# A minibinder on the helical face of a MarR-type protein

Our target is an HTH marR-type domain-containing protein: MIEKVNLSGVIMELRNTAFHLLRQLFQQHTARWQHELPELTKPQYAVMRAIAEHSGIEQVDLTEAAVCTKATLAEMLSRMENRGLVKRENDPLDKRRRFVYLTAQGRALLAAAIPLGDRVDDEFLGRLSDEEREQFAQLVRKMMA

Our starting design is a 63-residue minibinder: SVMRRLYKLAKAAMNSDNPRELFESERREMEGSPDFDDAARRAFDAMREAFLEAEREKERERQ

Co-folded model of the target and the binder:
Amino acid sequence: MIEKVNLSGVIMELRNTAFHLLRQLFQQHTARWQHELPELTKPQYAVMRAIAEHSGIEQVDLTEAAVCTKATLAEMLSRMENRGLVKRENDPLDKRRRFVYLTAQGRALLAAAIPLGDRVDDEFLGRLSDEEREQFAQLVRKMMA
Amino acid sequence: SVMRRLYKLAKAAMNSDNPRELFESERREMEGSPDFDDAARRAFDAMREAFLEAEREKERERQ
């Protein structure tokens, strides 16, 4: 007779594991984001934020902000450039270096996106106290260190 | 959605002879909408200011 193994008393059930919970949270957040900000995906938004924060940033340095491969970033930037949101310029002294800038349209769109993105974030963070939000950020940073 | 409406407005403003009036007209129409909450107002105002600042920068560069 083969008994069914009860995993709940020995190992944590999948639905209670931290990274499964985070995946569910991220999926909920993405769905809300796509509904409220259909013109910018979260990676596009992150890239635009990074460009705005770091004047004259090189394309190679944007992979961290977008959390994607170099090939995926290049495709994303090409689409954003075709939409008139960014432009890229080569370093005249080193053509392997490509700099990325927001256009006027890109800066205007990002300026609108920030408070709307904050509202989406607040649908989730608003369930936490200020203390809990600060602690959450610190715990996430601790895990990433 | 508010974001889609604002995106279209920014594109229209790029092609307008009078972008300030276009922003003012659209603001009046949006103020009547229940969807135009505090975050939407901040988004509108931030977008308008960023657009107008870019126009001022272009004008300064021509001088």

The site combines a target loop, L37 to L40, with a helical stretch from A104 to R119, and R83 lies nearby. The binder's helix 1 puts M3 among the target's L37, L40, L109, A113 and L116, with R4 and Y7 against target E39. Its helix 3 lies along the target's A104, A108, A111 and A112. At the edges, binder D37 and E57 form salt bridges with target R119 and R107.

Every structure here is modelled, and every verdict on binding is a prediction drawn from such a model, never a measurement. Each step is compared with the incumbent, the best design so far.

## Along the two binder helices

We begin with R4→S and A43→F, a variant that shows far poorer predicted binding. Binder R4 had a salt bridge to target E39, and A43 rested against target A112 and L116. Serine gives up the charge, and phenylalanine may be too bulky for an alanine's space. The model cannot place this variant reliably, and we cannot separate the two swaps.

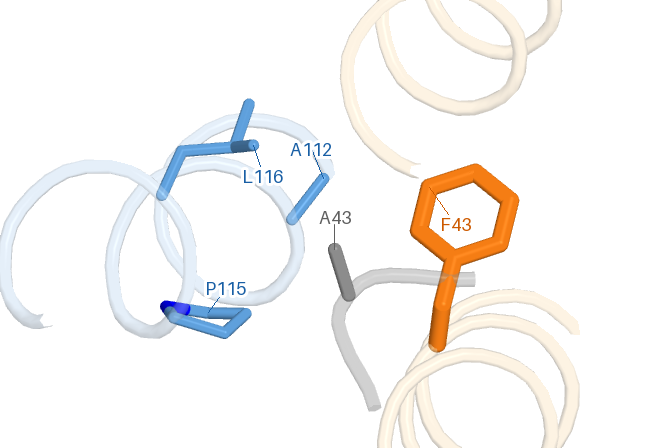
A43→F beside target A112, P115 and L116, with the old side chain gray, the new one orange and target residues blue, as in all close-ups. Each close-up shows one of several predicted models, with close polar atoms joined by dashes; the text counts only contacts that most of the models share.

Next is K11→R, which our calculations indicate is neutral toward complex formation. Lysine and arginine alike only graze target Q105, so we exchange one long, positive side chain for another at the fringe. The starting design remains the incumbent.

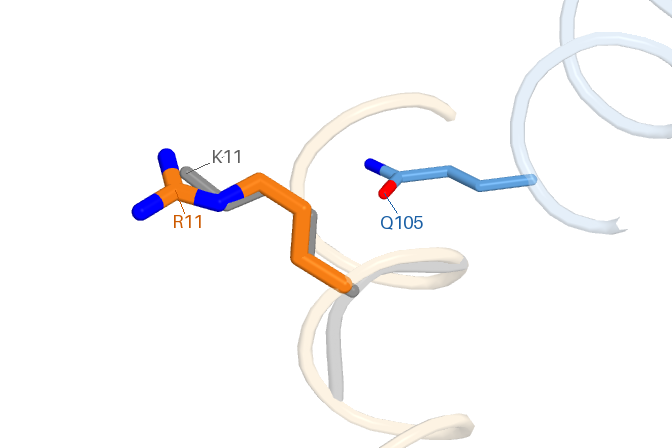
K11→R with target Q105.

Together, Y7→F and M47→Q render the binder less sticky in the model, and we leave them behind. Binder F7 still leans on target E39 and L109, and Q47 on target A108 and A112, so the contacts do not explain the loss. Removing a hydroxyl could matter, as could setting an amide against two methyl groups.

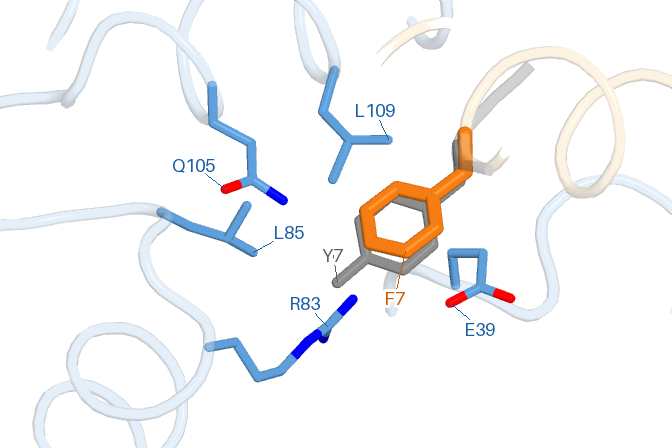
Y7→F with target E39, R83, L85, Q105 and L109.

The combined A50→V and E57→D change is predicted to be neutral for binding, and the incumbent stays. Valine keeps alanine's contact with target A108 and also reaches target R107, while the shorter aspartate loses the salt bridge to that arginine. A gain may offset a loss, or neither may matter much.

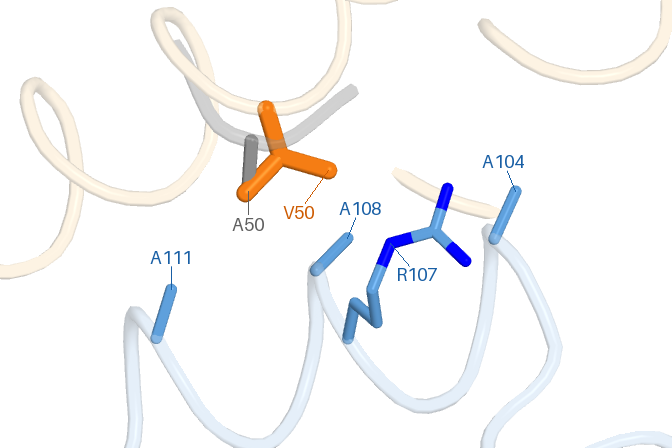
A50→V with target A104, R107, A108 and A111.

Under M47→F and A54→P, the computed affinity moves downward, so we keep neither. The ring at 47 adds target L109 to methionine's partners, A108 and A112, but P54 loses alanine's hold on target A104. Proline lacks the backbone NH that a helix uses for hydrogen bonding, which makes it a suspect, though the ring could also be responsible.

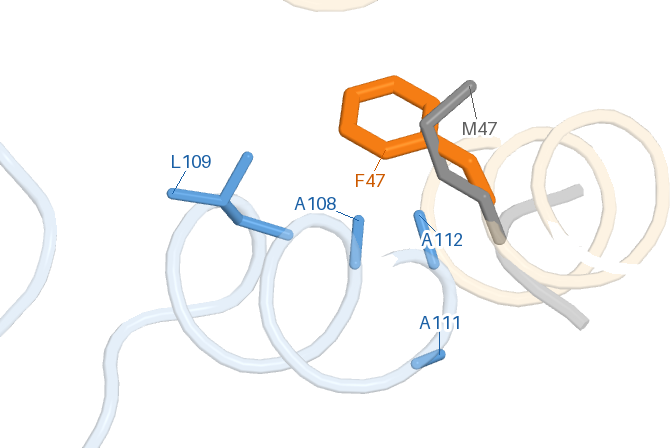
M47→F with target A108, L109, A111 and A112.

The A46→V variant shows much poorer predicted binding and is dropped. Binder A46 sat directly against target A111, and with valine there the model finds no convincing arrangement of the complex. This swap comes alone, so it carries the blame. Two facing alanines let helices approach closely, and a branched side chain probably does not fit between them.

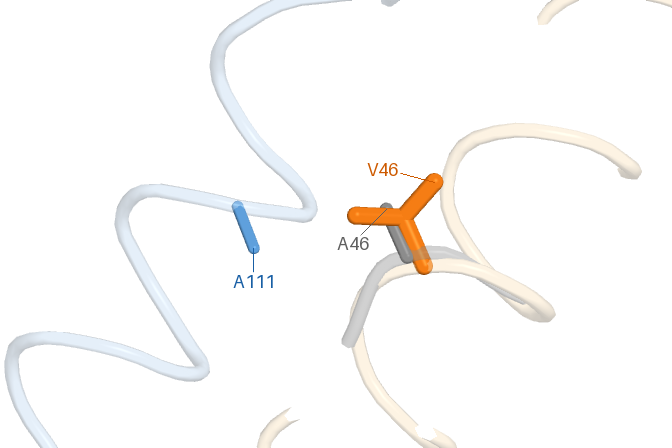
A46→V with target A111.

For Y7→N with M47→V, our calculations indicate little effect on complex formation, and the incumbent holds. Binder N7 keeps tyrosine's contacts with target E39 and L109 and adds a hydrogen bond to E39. V47 retains target A112 but lets go of A108. Elsewhere, helix 1 picks up contacts while binder R4 loses its salt bridge. Together, then, both positions tolerate smaller residues.

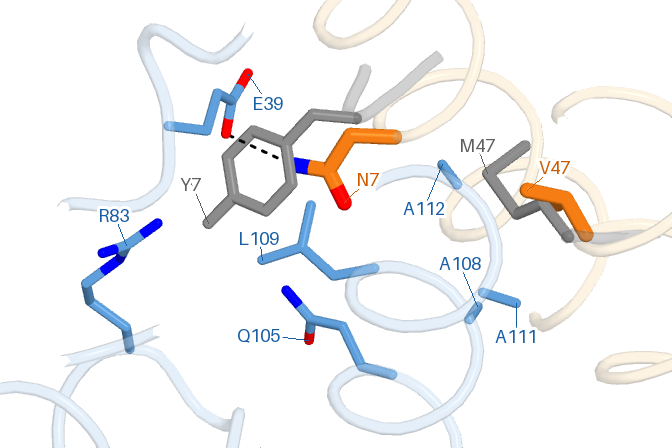
Y7→N and M47→V with target E39, R83, Q105, A108, L109, A111 and A112.

## The target's loop and leucine pocket

Now M3→F, which renders the binder stickier in the model and gives us a new incumbent. Phenylalanine meets the same target residues as methionine: L37, P38, E39, L40, L109, A113 and L116. With the partners unchanged, the likely explanation is fit. A broad, rigid ring may fill this largely hydrophobic pocket better than a flexible chain, and has less freedom to lose on binding.

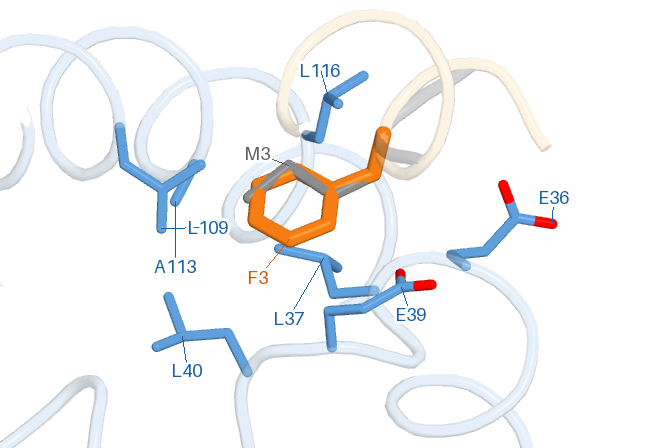
M3→F with target E36, L37, E39, L40, L109, A113 and L116.

With F3 in place, the R4→E and K11→E change is predicted to be neutral, and is not carried forward. At position 4, a salt bridge to target E39 becomes a close approach of two negative charges, while position 11 still just brushes target Q105. We might expect a penalty. Perhaps water screens these charges, or the new contacts of binder F3 with target A112 and binder F51 with target A108 compensate.

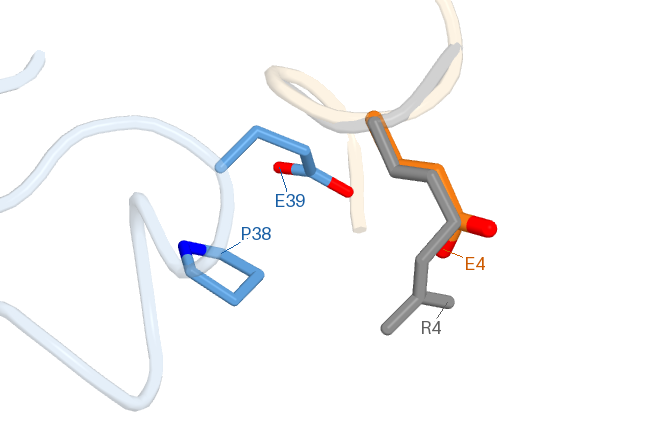
R4→E with target P38 and E39.

Under Y7→K and A50→V, predicted affinity hardly moves, so the incumbent stands. In that incumbent, binder Y7 hydrogen-bonds to target R83. Lysine instead forms a salt bridge with target E39 and a hydrogen bond to the backbone of target P38, but brings its positive charge near R83, which may cancel the benefit. V50 settles more firmly against target R107 and A108, again without a net gain for the pair.

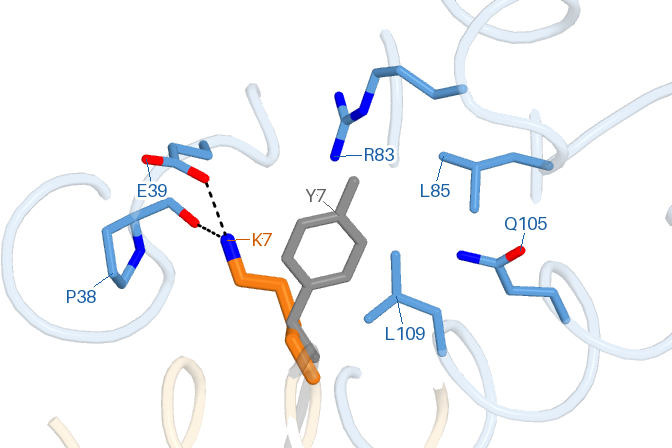
Y7→K with target P38, E39, R83, L85, Q105 and L109.

## The target's alanine-rich face

The A43→G variant shows essentially unchanged predicted binding, and we keep the alanine. Its methyl group rests on target A112 and L116, whereas glycine only skims target A111, A112 and P115. That methyl apparently contributes little. Recalling the variant with phenylalanine here, we can infer that staying small may matter more than making contact.

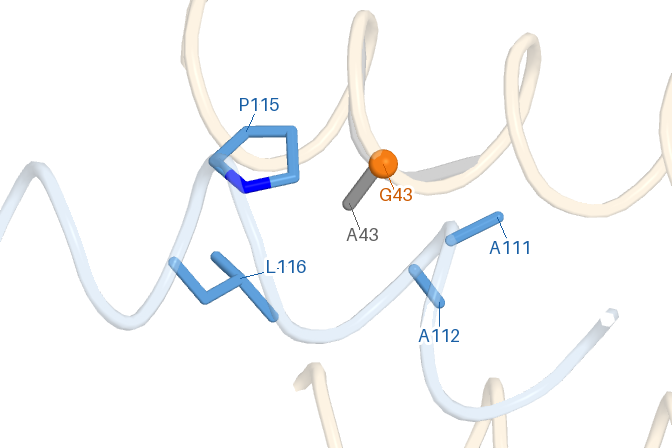
A43→G with target A111, A112, P115 and L116.

Our calculations indicate that M47→N strongly disfavors complex formation, so it is discarded. Methionine covered target A108 and A112, and the asparagine variant has no dependable modelled position on the target. Its amide may be stranded against the alanines without hydrogen-bond partners, which would also fit the earlier glutamine variant. Shortness alone seems unlikely to be the trouble, since valine was tolerated alongside N7.

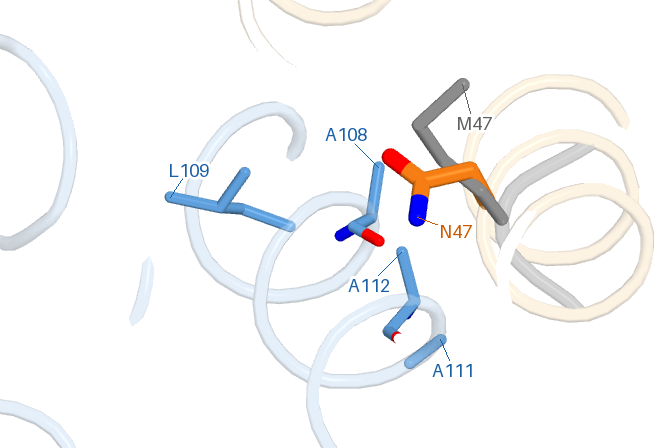
M47→N, with the variant laid onto the earlier design's pose, beside target A108, L109, A111 and A112.

## The pocket and its neighboring surfaces

Swapping F3→Y renders the binder far less sticky in the model, and phenylalanine stays. Where F3 nestled among the target's leucines, tyrosine leaves the whole complex uncertain. The only difference is a hydroxyl. We infer that the pocket lacks either the room for it or a partner to replace the water it must shed.

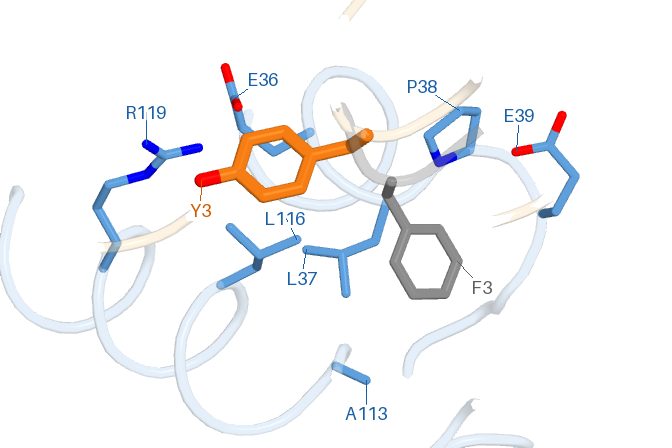
F3→Y, with the variant laid onto the earlier design's pose, beside target E36, L37, P38, E39, A113, L116 and R119.

The F3→Q and E57→L change is predicted to hurt binding severely, and is set aside. The binder adopts a different pose, with Q3 touching only target P115 and L116 instead of filling the pocket. L57 has no lasting partner in place of the salt bridge to target R107. A step that included E57→D lost that bridge harmlessly, so the polar residue at 3 is the likelier cause, though this pair cannot prove it.

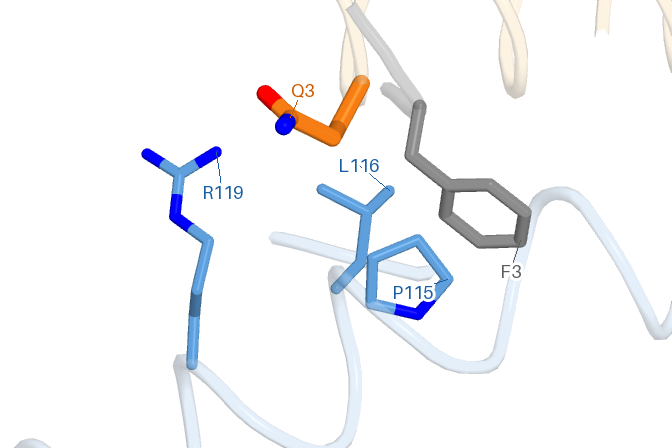
F3→Q, with the old binder laid onto the new pose, beside target P115, L116 and R119.

Under F51→E, computed affinity falls steeply, and the incumbent is unchanged. Both side chains make only glancing contact with target A108, and binder A50 even gains a contact there, so the interface offers no clear explanation. The phenylalanine may support the binder's own fold, or a charge may be unwelcome so near the alanine face.

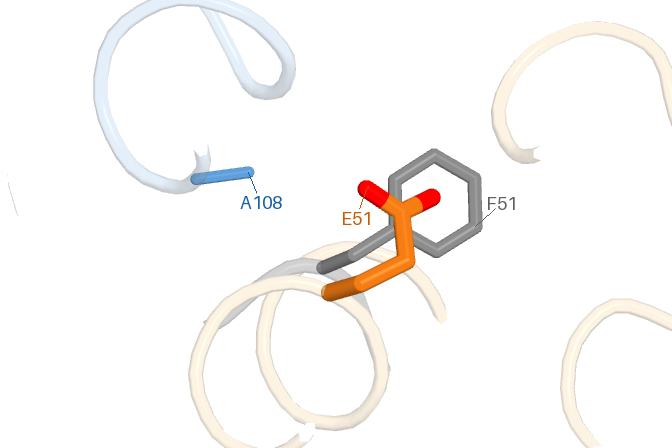
F51→E with target A108.

The variant with Y7→Q and M47→S shows better predicted binding and becomes the incumbent. Binder Q7 preserves tyrosine's hydrogen bond to target R83 and its contact with target L109, and adds a hydrogen bond to the backbone of target P38. An amide can both accept and donate, without lysine's charge. S47 stays against target A108 and A112 and hydrogen-bonds to the A108 backbone, so this small polar group finds a partner. Binder A10 and K11 also close onto target Q105. Either swap, or both, could account for the gain.

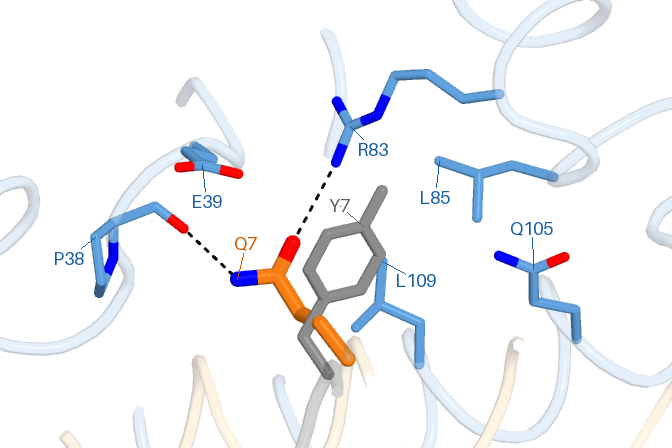
Y7→Q with target P38, E39, R83, L85, Q105 and L109.

For Q7→A with A46→P, our calculations indicate that complex formation is heavily disfavored, and we keep neither. No trustworthy complex emerges. Alanine cannot make the side-chain hydrogen bonds of Q7 to target P38 and R83, and proline may distort helix 3 just where it meets target A111. Position 46 has already proved sensitive, but both swaps could contribute.

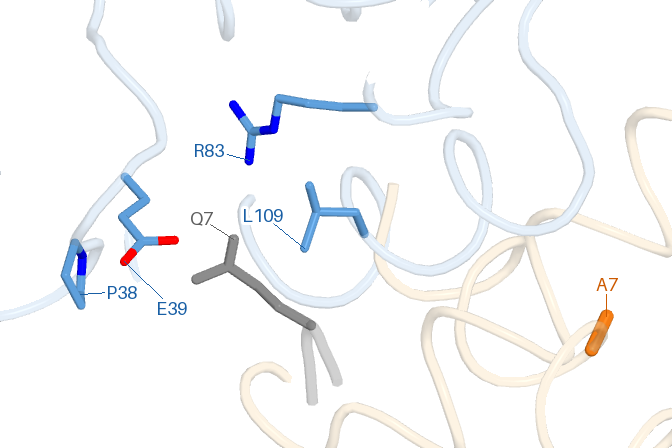
Q7→A, with the variant laid onto the earlier design's pose, beside target P38, E39, R83 and L109.

Together, K11→N and A54→I render the binder much less sticky in the model, and the incumbent stays. Position 11 still touches target Q105, and position 54 still touches target A104 and R107. The visible losses lie elsewhere: binder Q7's hydrogen bond to target P38, and binder E57's salt bridge to target R107. Isoleucine may wedge the helices apart, although we cannot rule out the asparagine.

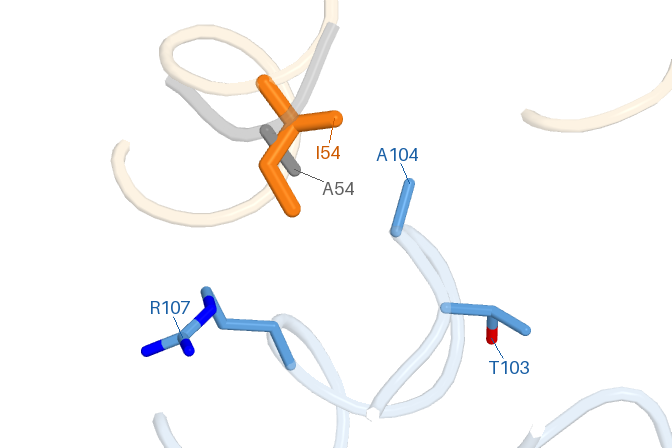
A54→I with target T103, A104 and R107.

## The interface as a whole

The best design overall carries M3→F, Y7→Q and M47→S: SVFRRLQKLAKAAMNSDNPRELFESERREMEGSPDFDDAARRAFDASREAFLEAEREKERERQ

It is predicted to bind far better than the starting design, and its interface is modelled with confidence.

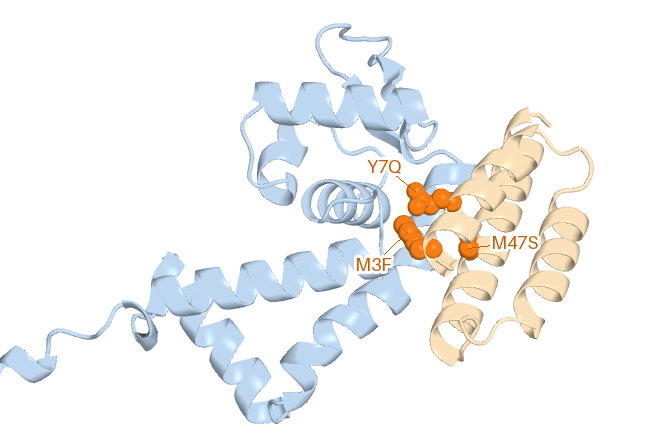
The whole final complex, with the target pale blue, the binder pale orange and side chains that differ from the start as orange spheres.

So what does this target want? The predictions favor a hydrophobic anchor at binder position 3, in the pocket formed by target L37, L40, L109, A113 and L116. Phenylalanine does best among the residues tried, and polar groups are worth avoiding there, even a lone hydroxyl.

They also favor glutamine at binder position 7, bridging target R83 and the P38 backbone, together with serine at 47, hydrogen-bonded to the target's A108 backbone. The evidence supports these as a pair. Asparagine at 47 is strongly disfavored.

Along the target's alanine face, the predictions favor a low profile: alanine at binder position 46, alanine or glycine at 43, and, less certainly, alanine at 54, while 50 can accommodate valine. Keep binder F51, and avoid proline in helix 3. The salt bridges of binder R4 and E57 look more negotiable, since each disappears in a variant with unchanged predicted binding.